The surface covered by this antibody Fv was a patch of helices and adjoining loops, mixing hydrophobic and charged side chains, on an HTH merR-type domain-containing protein. All structures and binding effects described here were computed, and none was measured at the bench.

The target sequence was: MYTFDDVIQELDFVISLKTLKNWANKIEKLTDTRFVRKYEKNTTGRSYGYKVFSFDQIEQFKKLVFMREQNISLEKAILSAFLSNEEKEQMETIEIRKKEYEEFRNDTKQLIKLAKKVLEENEQLKSKILSIEEMVKNKQAAT

The starting design was: VH: QVQLVQSGAEVKKPGASVKVSCKASGYTFTKYGMSWVRQAPGQGLEWMGVIYPGGNTLYAQKLQGRVTMTTDTSTSTAYMELRSLRSDDTAVYYCARRKRGSLDVWGQGTTVTVSS VL: DIQMTQSPSSLSASVGDRVTITCRASEDLDGYPSWYQQKPGKAPKLLIYATDKLETGVPSRFSGSGSGTDFTLTISSLQPEDFATYYCQQNFLRPTFGQGTKLEIK

A model of the two together, with the target as the first chain:
């Protein structure tokens, strides 16, 4: 297992330790990746934890750095380098559900529009019936 | 033993193009990127761009569209071409090897003078 | 792009003096800055990489430090050959140089 300092050396110091730590935190925020933590005691006897990394994760960090150097956004680069196949499939499913919801919402809007038009026509027909009834009533009274 | 040797001085008119070469020796050319930096008379250093191993490039914003960086791995030579030259492109142009995020080896410089 | 502002722009000093040159980034850097020395008519020479690491062949009187946005180059005891212009550079995604600091003999 490798420390942050080992990863910095493997990345040939292209990014700072501060940036690598920020990227590691953002990776855990954006993906299901969870880095292994080791715990040691300091000179006062309190435990502290630090992240450690596998060789495969170093290769993922190299991919991330390469993509950043190609001017790819950090979020997109993280997803490309650290997103599992399961996570990719889940995000595709969410995208499909968003499309389906937008279609349903648009269909609902059109249905409401049609219902309003039908109600307007109903009110016009009701008015016309009342007018005809009044004409019939007046004609009967003359007789 | 690591050396970068650049092509000779150039005098150009506005609107022309210049192509500066940078021949590398003493190291595995394909392992490291090559950056280009220029320096106008009496001025500081200005990063122009980089060509990475494999051929991908990244250019300074103000030069985007006017600069092309290439390599020839068979001769271990990098090239920088600057088009549509203006008088404010008068400068010394350097190539420099990119290692450890820094520019550790520099060419001797190529003076390009743009005058009418 | 990240701007690197050096201070001072020039300074005069005597052989044996301790000199400090500072470089301030417009925002926190993703990479580690470098320092270069340039003598008139010559190409720049790398002094410090990764903020504080000495390049091969550079005398130990040169040192670098800093973090975040504030970085320094220190020469602990000036020698005659140290009179030059010094540049810092941030070196990740479209690198930028500081404007330079000219160190002259008093």
């Amino acid at each position: 297992m490798y420390t942050f300092d080992d990863v910095i050396q493997e990345l040939d110091f292209v990014i700072s330790l501060k940036t690598l730590k920020n990227w590691a935190n953002k990776i855990e925020k954006l993906t299901d990746t969870r880095f292994v933590r080791k715990y040691e005691k300091n000179t006062t006897g309190r435990s502290y934890g630090y992240k450690v990394f596998s060789f495969d994760q170093i290769e993922q960090f190299k991919k991330l750095v390469f993509m950043r150097e190609q001017n790819i956004s950090l979020e997109k680069a993280i997803l490309s380098a650290f997103l599992s196949n399961e996570e990719k499939e889940q995000m595709e499913t969410i995208e499909i559900r968003k499309k389906e919801y937008e279609e349903f919402r648009n269909d609902t809007k059109q249905l409401i529009k049609l219902a309003k038009k039908v109600l307007e026509e109903n009110e016009q027909l009701k008015s016309k019936i009342l007018s005809i009834e009044e004409m019939v009533k007046n004609k009967q009274a003359a007789t | 033993q690591v050396q970068l040797v650049q092509s000779g001085a150039e005098v150009k008119k506005p609107g022309a193009s210049v192509k500066v070469s940078c021949k590398a020796s003493g190291y595995t050319f394909t392992k490291y990127g090559m950056s280009w930096v220029r320096q106008a008379p009496g001025q500081g250093l200005e990063w122009m761009g980089v060509i990475y191993p494999g051929g991908n490039t990244l250019y300074a914003q103000k030069l985007q569209g006017r600069v092309t960086m290439t390599t020839d791995t068979s001769t271990s030579t990098a090239y920088m071409e600057l088009r549509s030259l203006r008088s404010d492109d008068t400068a010394v142009y350097y190539c420099a090897r990119r290692k450890r995020g820094s520019l550790d080896v520099w060419g001797q410089g190529t003076t390009v003078t743009v005058s009418s | 792009d990240i701007q690197m502002t050096q201070s001072p722009s020039s300074l005069s000093a005597s052989v044996g003096d301790r000199v400090t040159i500072t470089c301030r980034a417009s925002e926190d850097l993703d990479g580690y800055p470098s320092w270069y020395q340039q003598k008139p008519g010559k190409a720049p020479k790398l002094l410090i990489y990764a903020t504080d690491k000495l390049e091969t062949g550079v005398p130990s009187r040169f040192s670098g430090s800093g973090s975040g946005t504030d970085f320094t180059l220190t020469i602990s005891s000036l020698q005659p050959e140290d009179f030059a212009t010094y540049y810092c550079q941030q070196n990740f995604l479209r690198p930028t140089f500081g404007q330079g600091t000219k160190l002259e003999i008093k």

Numbering runs sequentially along each chain rather than by an antibody scheme. Binder residues are labelled heavy-chain or light-chain. Each variant was built on, and compared with, the best design so far, called the reference.

The first variant combined heavy-chain L58N in CDR-H2 with heavy-chain R100K in CDR-H3. The starting design could not be placed reliably on the target, so the old residues' contacts were unknown. With both changes installed, the Fv was predicted to be a far superior binder, and it became the reference. Heavy-chain Asn58 hydrogen-bonded to the backbone of target Glu69, and the backbone of heavy-chain Lys100 bonded to target Asp12. An amide offers hydrogen bonds that a leucine side chain cannot, which may have helped, although either change could have been responsible.

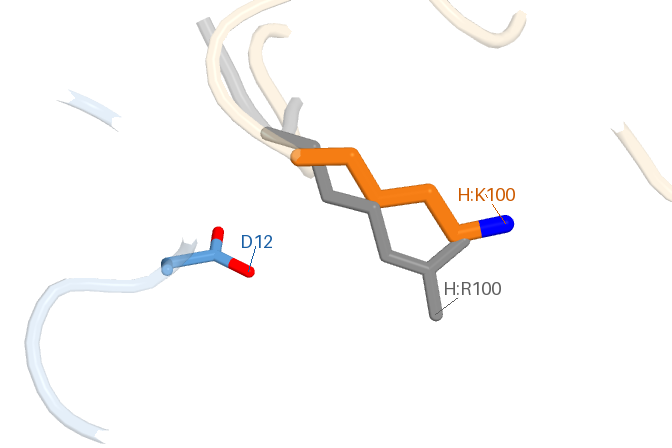
Heavy-chain R100K is shown near target Asp12, with the old side chain gray, the new one orange and the target residue blue. Dashes in these pictures mark polar contacts in a single prediction; only those that persist from model to model count as bonds in the text.

Next came heavy-chain K100N with light-chain D30L, A50V and L93H. Heavy-chain Lys100 had bonded to target Asp12. Light-chain Asp30, in CDR-L1, had hydrogen-bonded to target Ser16 and Thr19 and formed a salt bridge with Arg68. Light-chain Ala50 had rested on target Phe13, and light-chain Leu93 on target Glu69 and Asn71. In the presence of these changes, predicted binding appeared greatly diminished, and the reference stood. No dependable pose emerged. Leucine cannot form a salt bridge, making D30L one plausible cause.

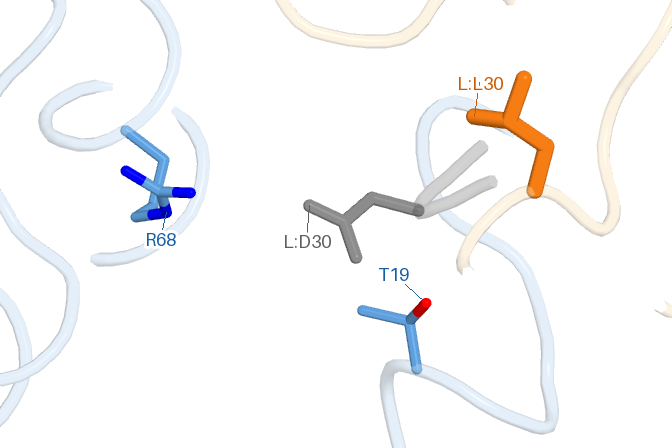
Light-chain D30L is laid onto the earlier pose beside target Thr19 and Arg68.

Heavy-chain T57E, at a residue that had grazed target Gln70, was paired with light-chain D30N, at the partner of target Arg68. The computed effect on binding was strongly negative, and neither change was kept. The binder again had no reliable placement. Asparagine retains aspartate's shape without its charge, suggesting that the charge mattered, though the added glutamate might also have been repelled by target Glu69.

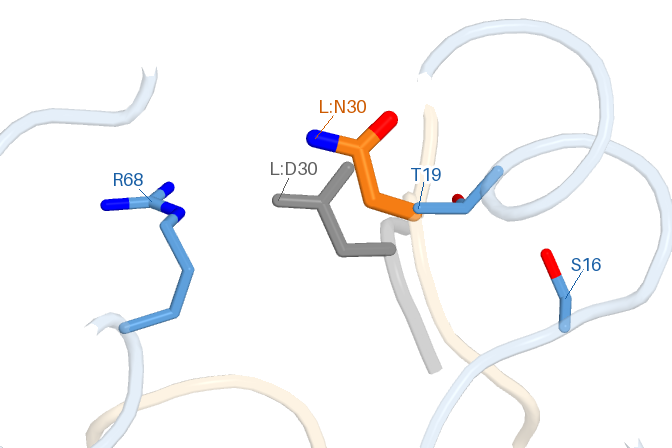
Light-chain D30N is overlaid on the earlier pose with target Ser16, Thr19 and Arg68.

Light-chain G31S and N91Y altered residues that had brushed the target, the glycine along Val14, Ile15 and Ser16 and the asparagine at Val14. With these changes, the complex was expected to be about as stable as before, so the reference remained. Light-chain Ser31 stayed peripheral, while light-chain Tyr91 packed against target Val14 and light-chain Phe92 reached target Trp23. Extra packing evidently did not guarantee a gain.

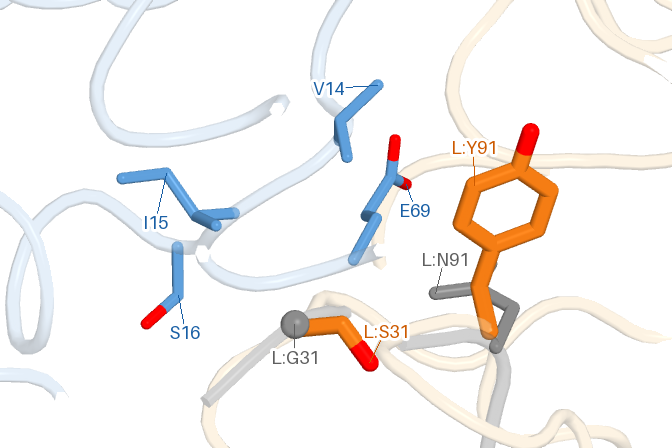
Light-chain G31S and N91Y appear with target Val14, Ile15, Ser16 and Glu69.

Another variant carried light-chain L29F, D30K, Y32I and L93V. Light-chain Leu29 had skimmed target Ser16 and Thr19, while light-chain Asp30 and Leu93 held the contacts described above. Light-chain Tyr32 had lain against target Phe13, Ile15 and Ser16 and bonded to the Leu17 backbone. So modified, the Fv was predicted to be a far inferior binder and was discarded. It found no trustworthy pose. Placing lysine near target Arg68 and removing a well-packed aromatic ring could each have contributed.

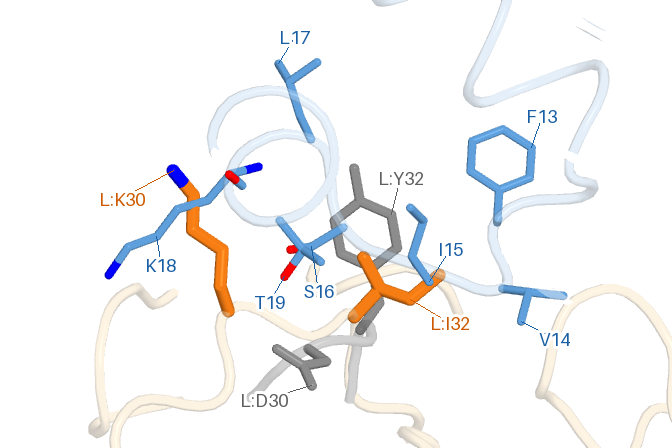
Light-chain D30K and Y32I are laid onto the earlier pose along target Phe13 through Thr19.

Heavy-chain N58R and light-chain D30E replaced the partners of the target's Glu69 backbone and Arg68 side chain, respectively. In their presence, modelled binding appeared enhanced, and both were carried forward. Heavy-chain Arg58 kept the backbone bond and added packing against target Glu69. Light-chain Glu30 preserved the salt bridge and its backbone bonds to target Ser16 and Thr19, but gave up side-chain contact with Thr19. Charge therefore seemed more important there than exact length.

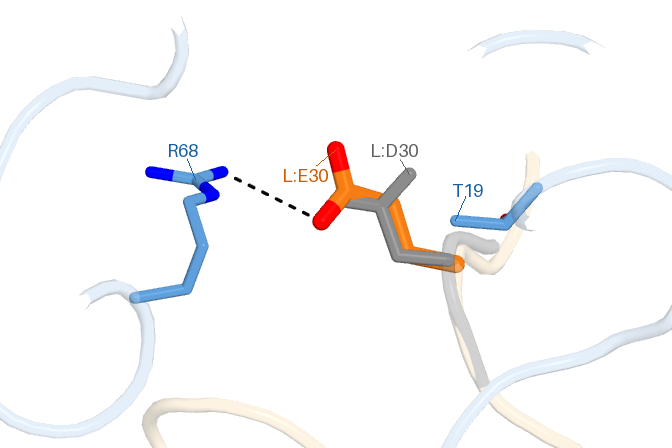
Light-chain D30E is shown with target Thr19 and Arg68.

Heavy-chain R58K and G101P followed. The arginine had engaged target Glu69, and the glycine had made a backbone-to-backbone hydrogen bond with target Asp12. Their predicted effect was strongly negative, leaving the reference unchanged. Heavy-chain Lys58 reproduced the arginine's contacts. Heavy-chain Pro101 leaned on target Val14, but both it and heavy-chain Lys100 lacked the bonds to target Asp12. Proline, which has no amide hydrogen and constrains a loop, was the likelier culprit.

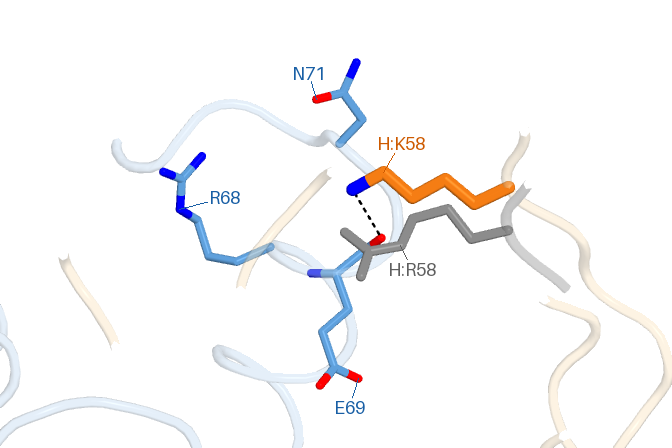
Heavy-chain R58K appears beside target Arg68, Glu69 and Asn71.

Light-chain E30R and L93F changed two neighbours of target Arg68, one salt-bridged to it and the other packed against it. Once the binder acquired them, the complex was expected to be far less stable, and they were dropped. No convincing pose was found. Repulsion between arginines was a reasonable explanation, though the bulkier phenylalanine may have added to it.

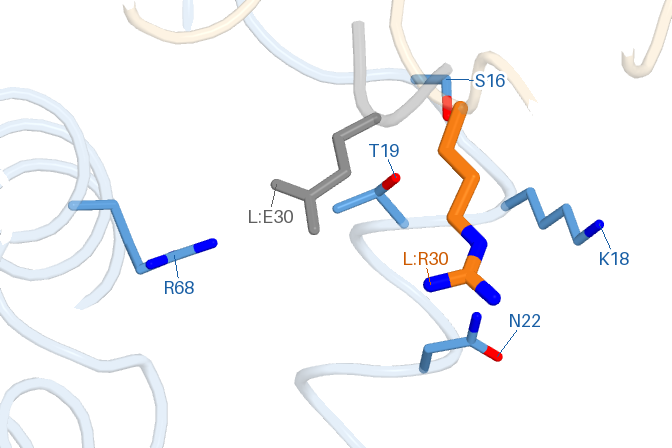
Light-chain E30R is overlaid on the earlier pose with target Ser16, Lys18, Thr19, Asn22 and Arg68.

Heavy-chain L103F, at a position without steady target contact, came with light-chain L93P, in CDR-L3 against target Arg68. With these installed, the Fv was predicted to be a superior binder and became the reference. Heavy-chain Phe103 still made no lasting contact, and light-chain Pro93 only grazed target Arg68 and Glu69, but light-chain Asn91 gained a bond to the target's Val14 backbone. The benefit may have come indirectly, through loop shape.

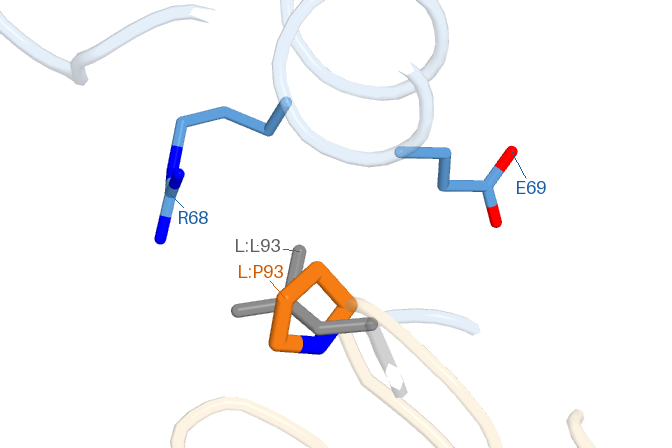
Light-chain L93P is shown beside target Arg68 and Glu69.

Heavy-chain Y52S and light-chain P93K replaced that lightly touching proline and a CDR-H2 tyrosine, which had packed against target Phe66 and Glu69 and hydrogen-bonded to the latter. Computed binding appeared sharply diminished in their presence, so the reference held. The binder could no longer be placed with confidence. Serine probably left a gap where the ring had been, and lysine may have been unwelcome beside target Arg68.

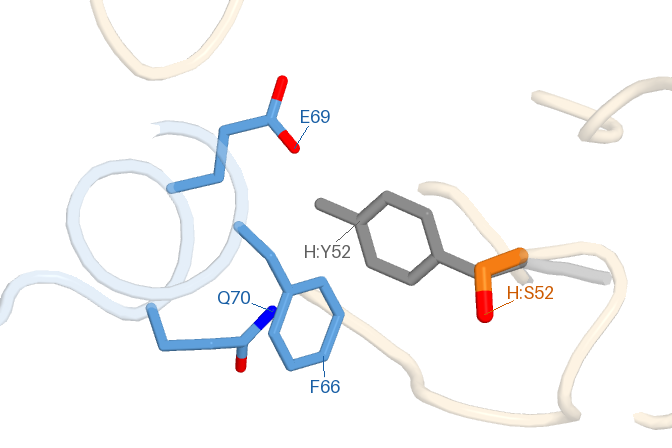
Heavy-chain Y52S is laid onto the earlier pose with target Phe66, Glu69 and Gln70.

Heavy-chain G33S, Y52F and R58N were then combined with light-chain P95S. The glycine and proline had no steady target contacts. The tyrosine had engaged target Phe66 and Glu69, while the arginine by now bonded to the target's Gln70 backbone and packed against Gln70 and Asn71. The predicted effect was positive, and all four changes entered the reference. Heavy-chain Phe52 kept the ring's packing, suggesting that the hydroxyl was dispensable. Heavy-chain Asn58 bonded to target Asn71 and the Glu69 backbone, and neither serine made steady contact. Elsewhere, light-chain Arg94 bonded to target Asn71 and heavy-chain Arg98 met target Val14, while light-chain Asn91 lost its bond. No single change could be credited.

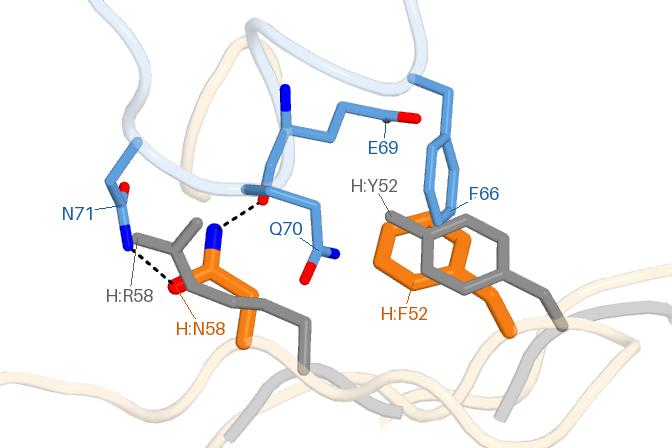
Heavy-chain Y52F and R58N appear with target Phe66, Glu69, Gln70 and Asn71.

Heavy-chain G101A and light-chain P93L altered the glycine bonded to target Asp12 and the proline now resting on target Arg68. With them, the complex was expected to be less stable, and the reference stayed. Light-chain Leu93 packed against target Arg68 and Glu69, but heavy-chain Ala101 lost the backbone bond and merely brushed target Asp12, Phe13 and Val14. Even a methyl group may have disturbed a backbone shape that suited glycine.

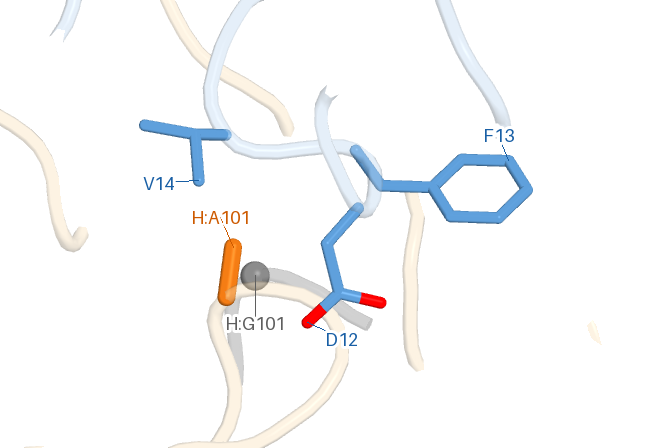
Heavy-chain G101A is shown with target Asp12, Phe13 and Val14.

Heavy-chain N58E came with light-chain F92I. The asparagine had bonded to target Glu69 and Asn71, and the phenylalanine had nestled among target Val14, Ile15, Trp23, Val65, Arg68 and Glu69. The resulting Fv was predicted to be a far inferior binder and was set aside. Light-chain Ile92 reached only target Val14 and Glu69, while heavy-chain Glu58 kept target Asn71 but lost the Glu69 backbone bond. An underfilled hydrophobic patch and an acid near another acid were both plausible penalties.

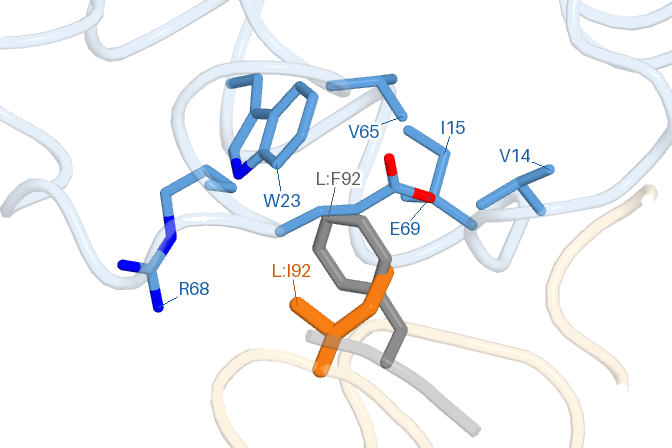
Light-chain F92I appears among target Val14, Ile15, Trp23, Val65, Arg68 and Glu69.

Heavy-chain N58L and K100R restored two starting residues, replacing the asparagine bonded to target Glu69 and Asn71 and the lysine bonded to target Asp12. In their presence, predicted binding appeared diminished, and they were not retained. Heavy-chain Arg100 kept the backbone bond, whereas heavy-chain Leu58 barely reached target Glu69, and neighbouring heavy-chain residues lost their packing on target Phe66. This pointed to the leucine without proving it responsible.

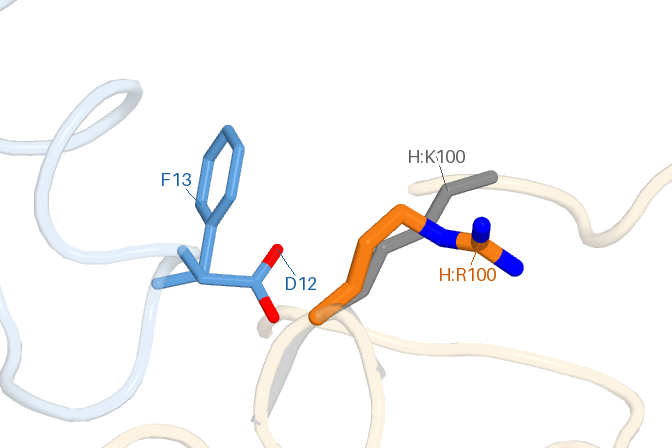
Heavy-chain K100R is shown beside target Asp12 and Phe13.

Light-chain L29D and P93F replaced a leucine that had skimmed target Thr19 and the proline against target Arg68. Their computed effect was strongly negative, and the reference was kept. The pose shifted, with light-chain Asp29 bonding to target Ser16 and light-chain Phe93 packing against target Ile15, Val65, Arg68 and Glu69. Meanwhile, heavy-chain Phe52 and Asn56 left target Phe66, and heavy-chain Asn58 lost its bond to target Glu69. The light-chain gains seemed to come at the heavy chain's expense.

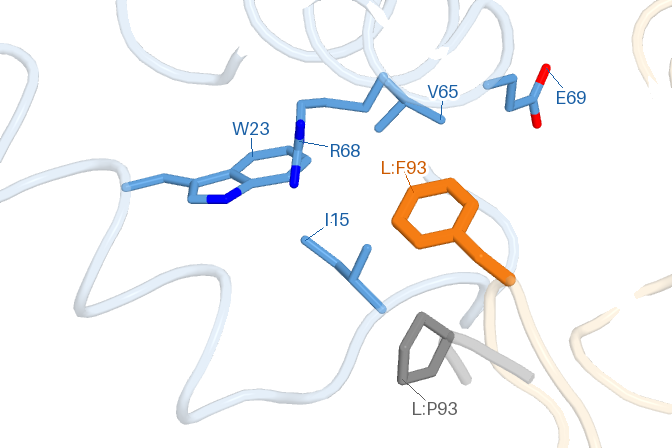
Light-chain P93F is shown with target Ile15, Trp23, Val65, Arg68 and Glu69, the old binder laid onto the new pose.

The best design overall carried heavy-chain G33S, Y52F, L58N, R100K and L103F with light-chain D30E, L93P and P95S. It had a confidently modelled interface and was predicted to bind far better than the start.

Its sequence was: VH: QVQLVQSGAEVKKPGASVKVSCKASGYTFTKYSMSWVRQAPGQGLEWMGVIFPGGNTNYAQKLQGRVTMTTDTSTSTAYMELRSLRSDDTAVYYCARRKKGSFDVWGQGTTVTVSS VL: DIQMTQSPSSLSASVGDRVTITCRASEDLEGYPSWYQQKPGKAPKLLIYATDKLETGVPSRFSGSGSGTDFTLTISSLQPEDFATYYCQQNFPRSTFGQGTKLEIK

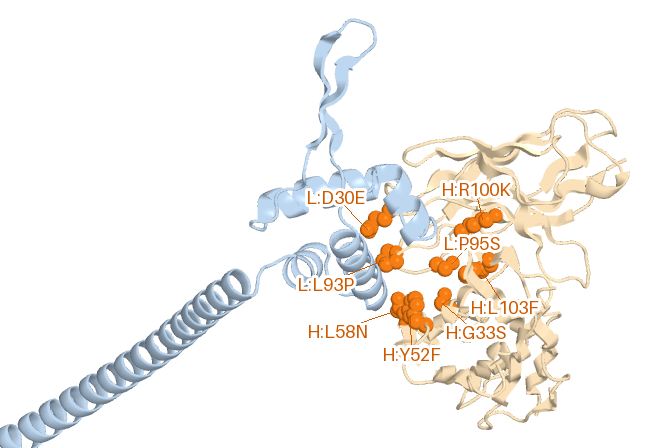
The whole final complex is shown with the target pale blue, the binder pale orange and side chains that differ from the start as orange spheres.

Because changes always came in groups, the preferences at each position remained inferences. On the light chain, the predictions favored an acid at position 30 facing target Arg68, Tyr32 against target Phe13 and Ile15, an aromatic ring at 92 over the patch around target Trp23 and Val65, and a compact proline at 93. On the heavy chain, they favored an aromatic ring at 52 against target Phe66, a hydrogen-bond donor such as asparagine or arginine at 58, and glycine at 101 to meet the backbone of target Asp12. Salt bridges from heavy-chain Arg98 to target Glu69 and from light-chain Asp28 to target Lys18 were present but never varied. The predictions disfavored variants that removed or reversed the charge facing target Arg68, replaced those rings with smaller side chains, substituted the CDR-H3 glycine, or put a bulky or positive residue at light-chain 93.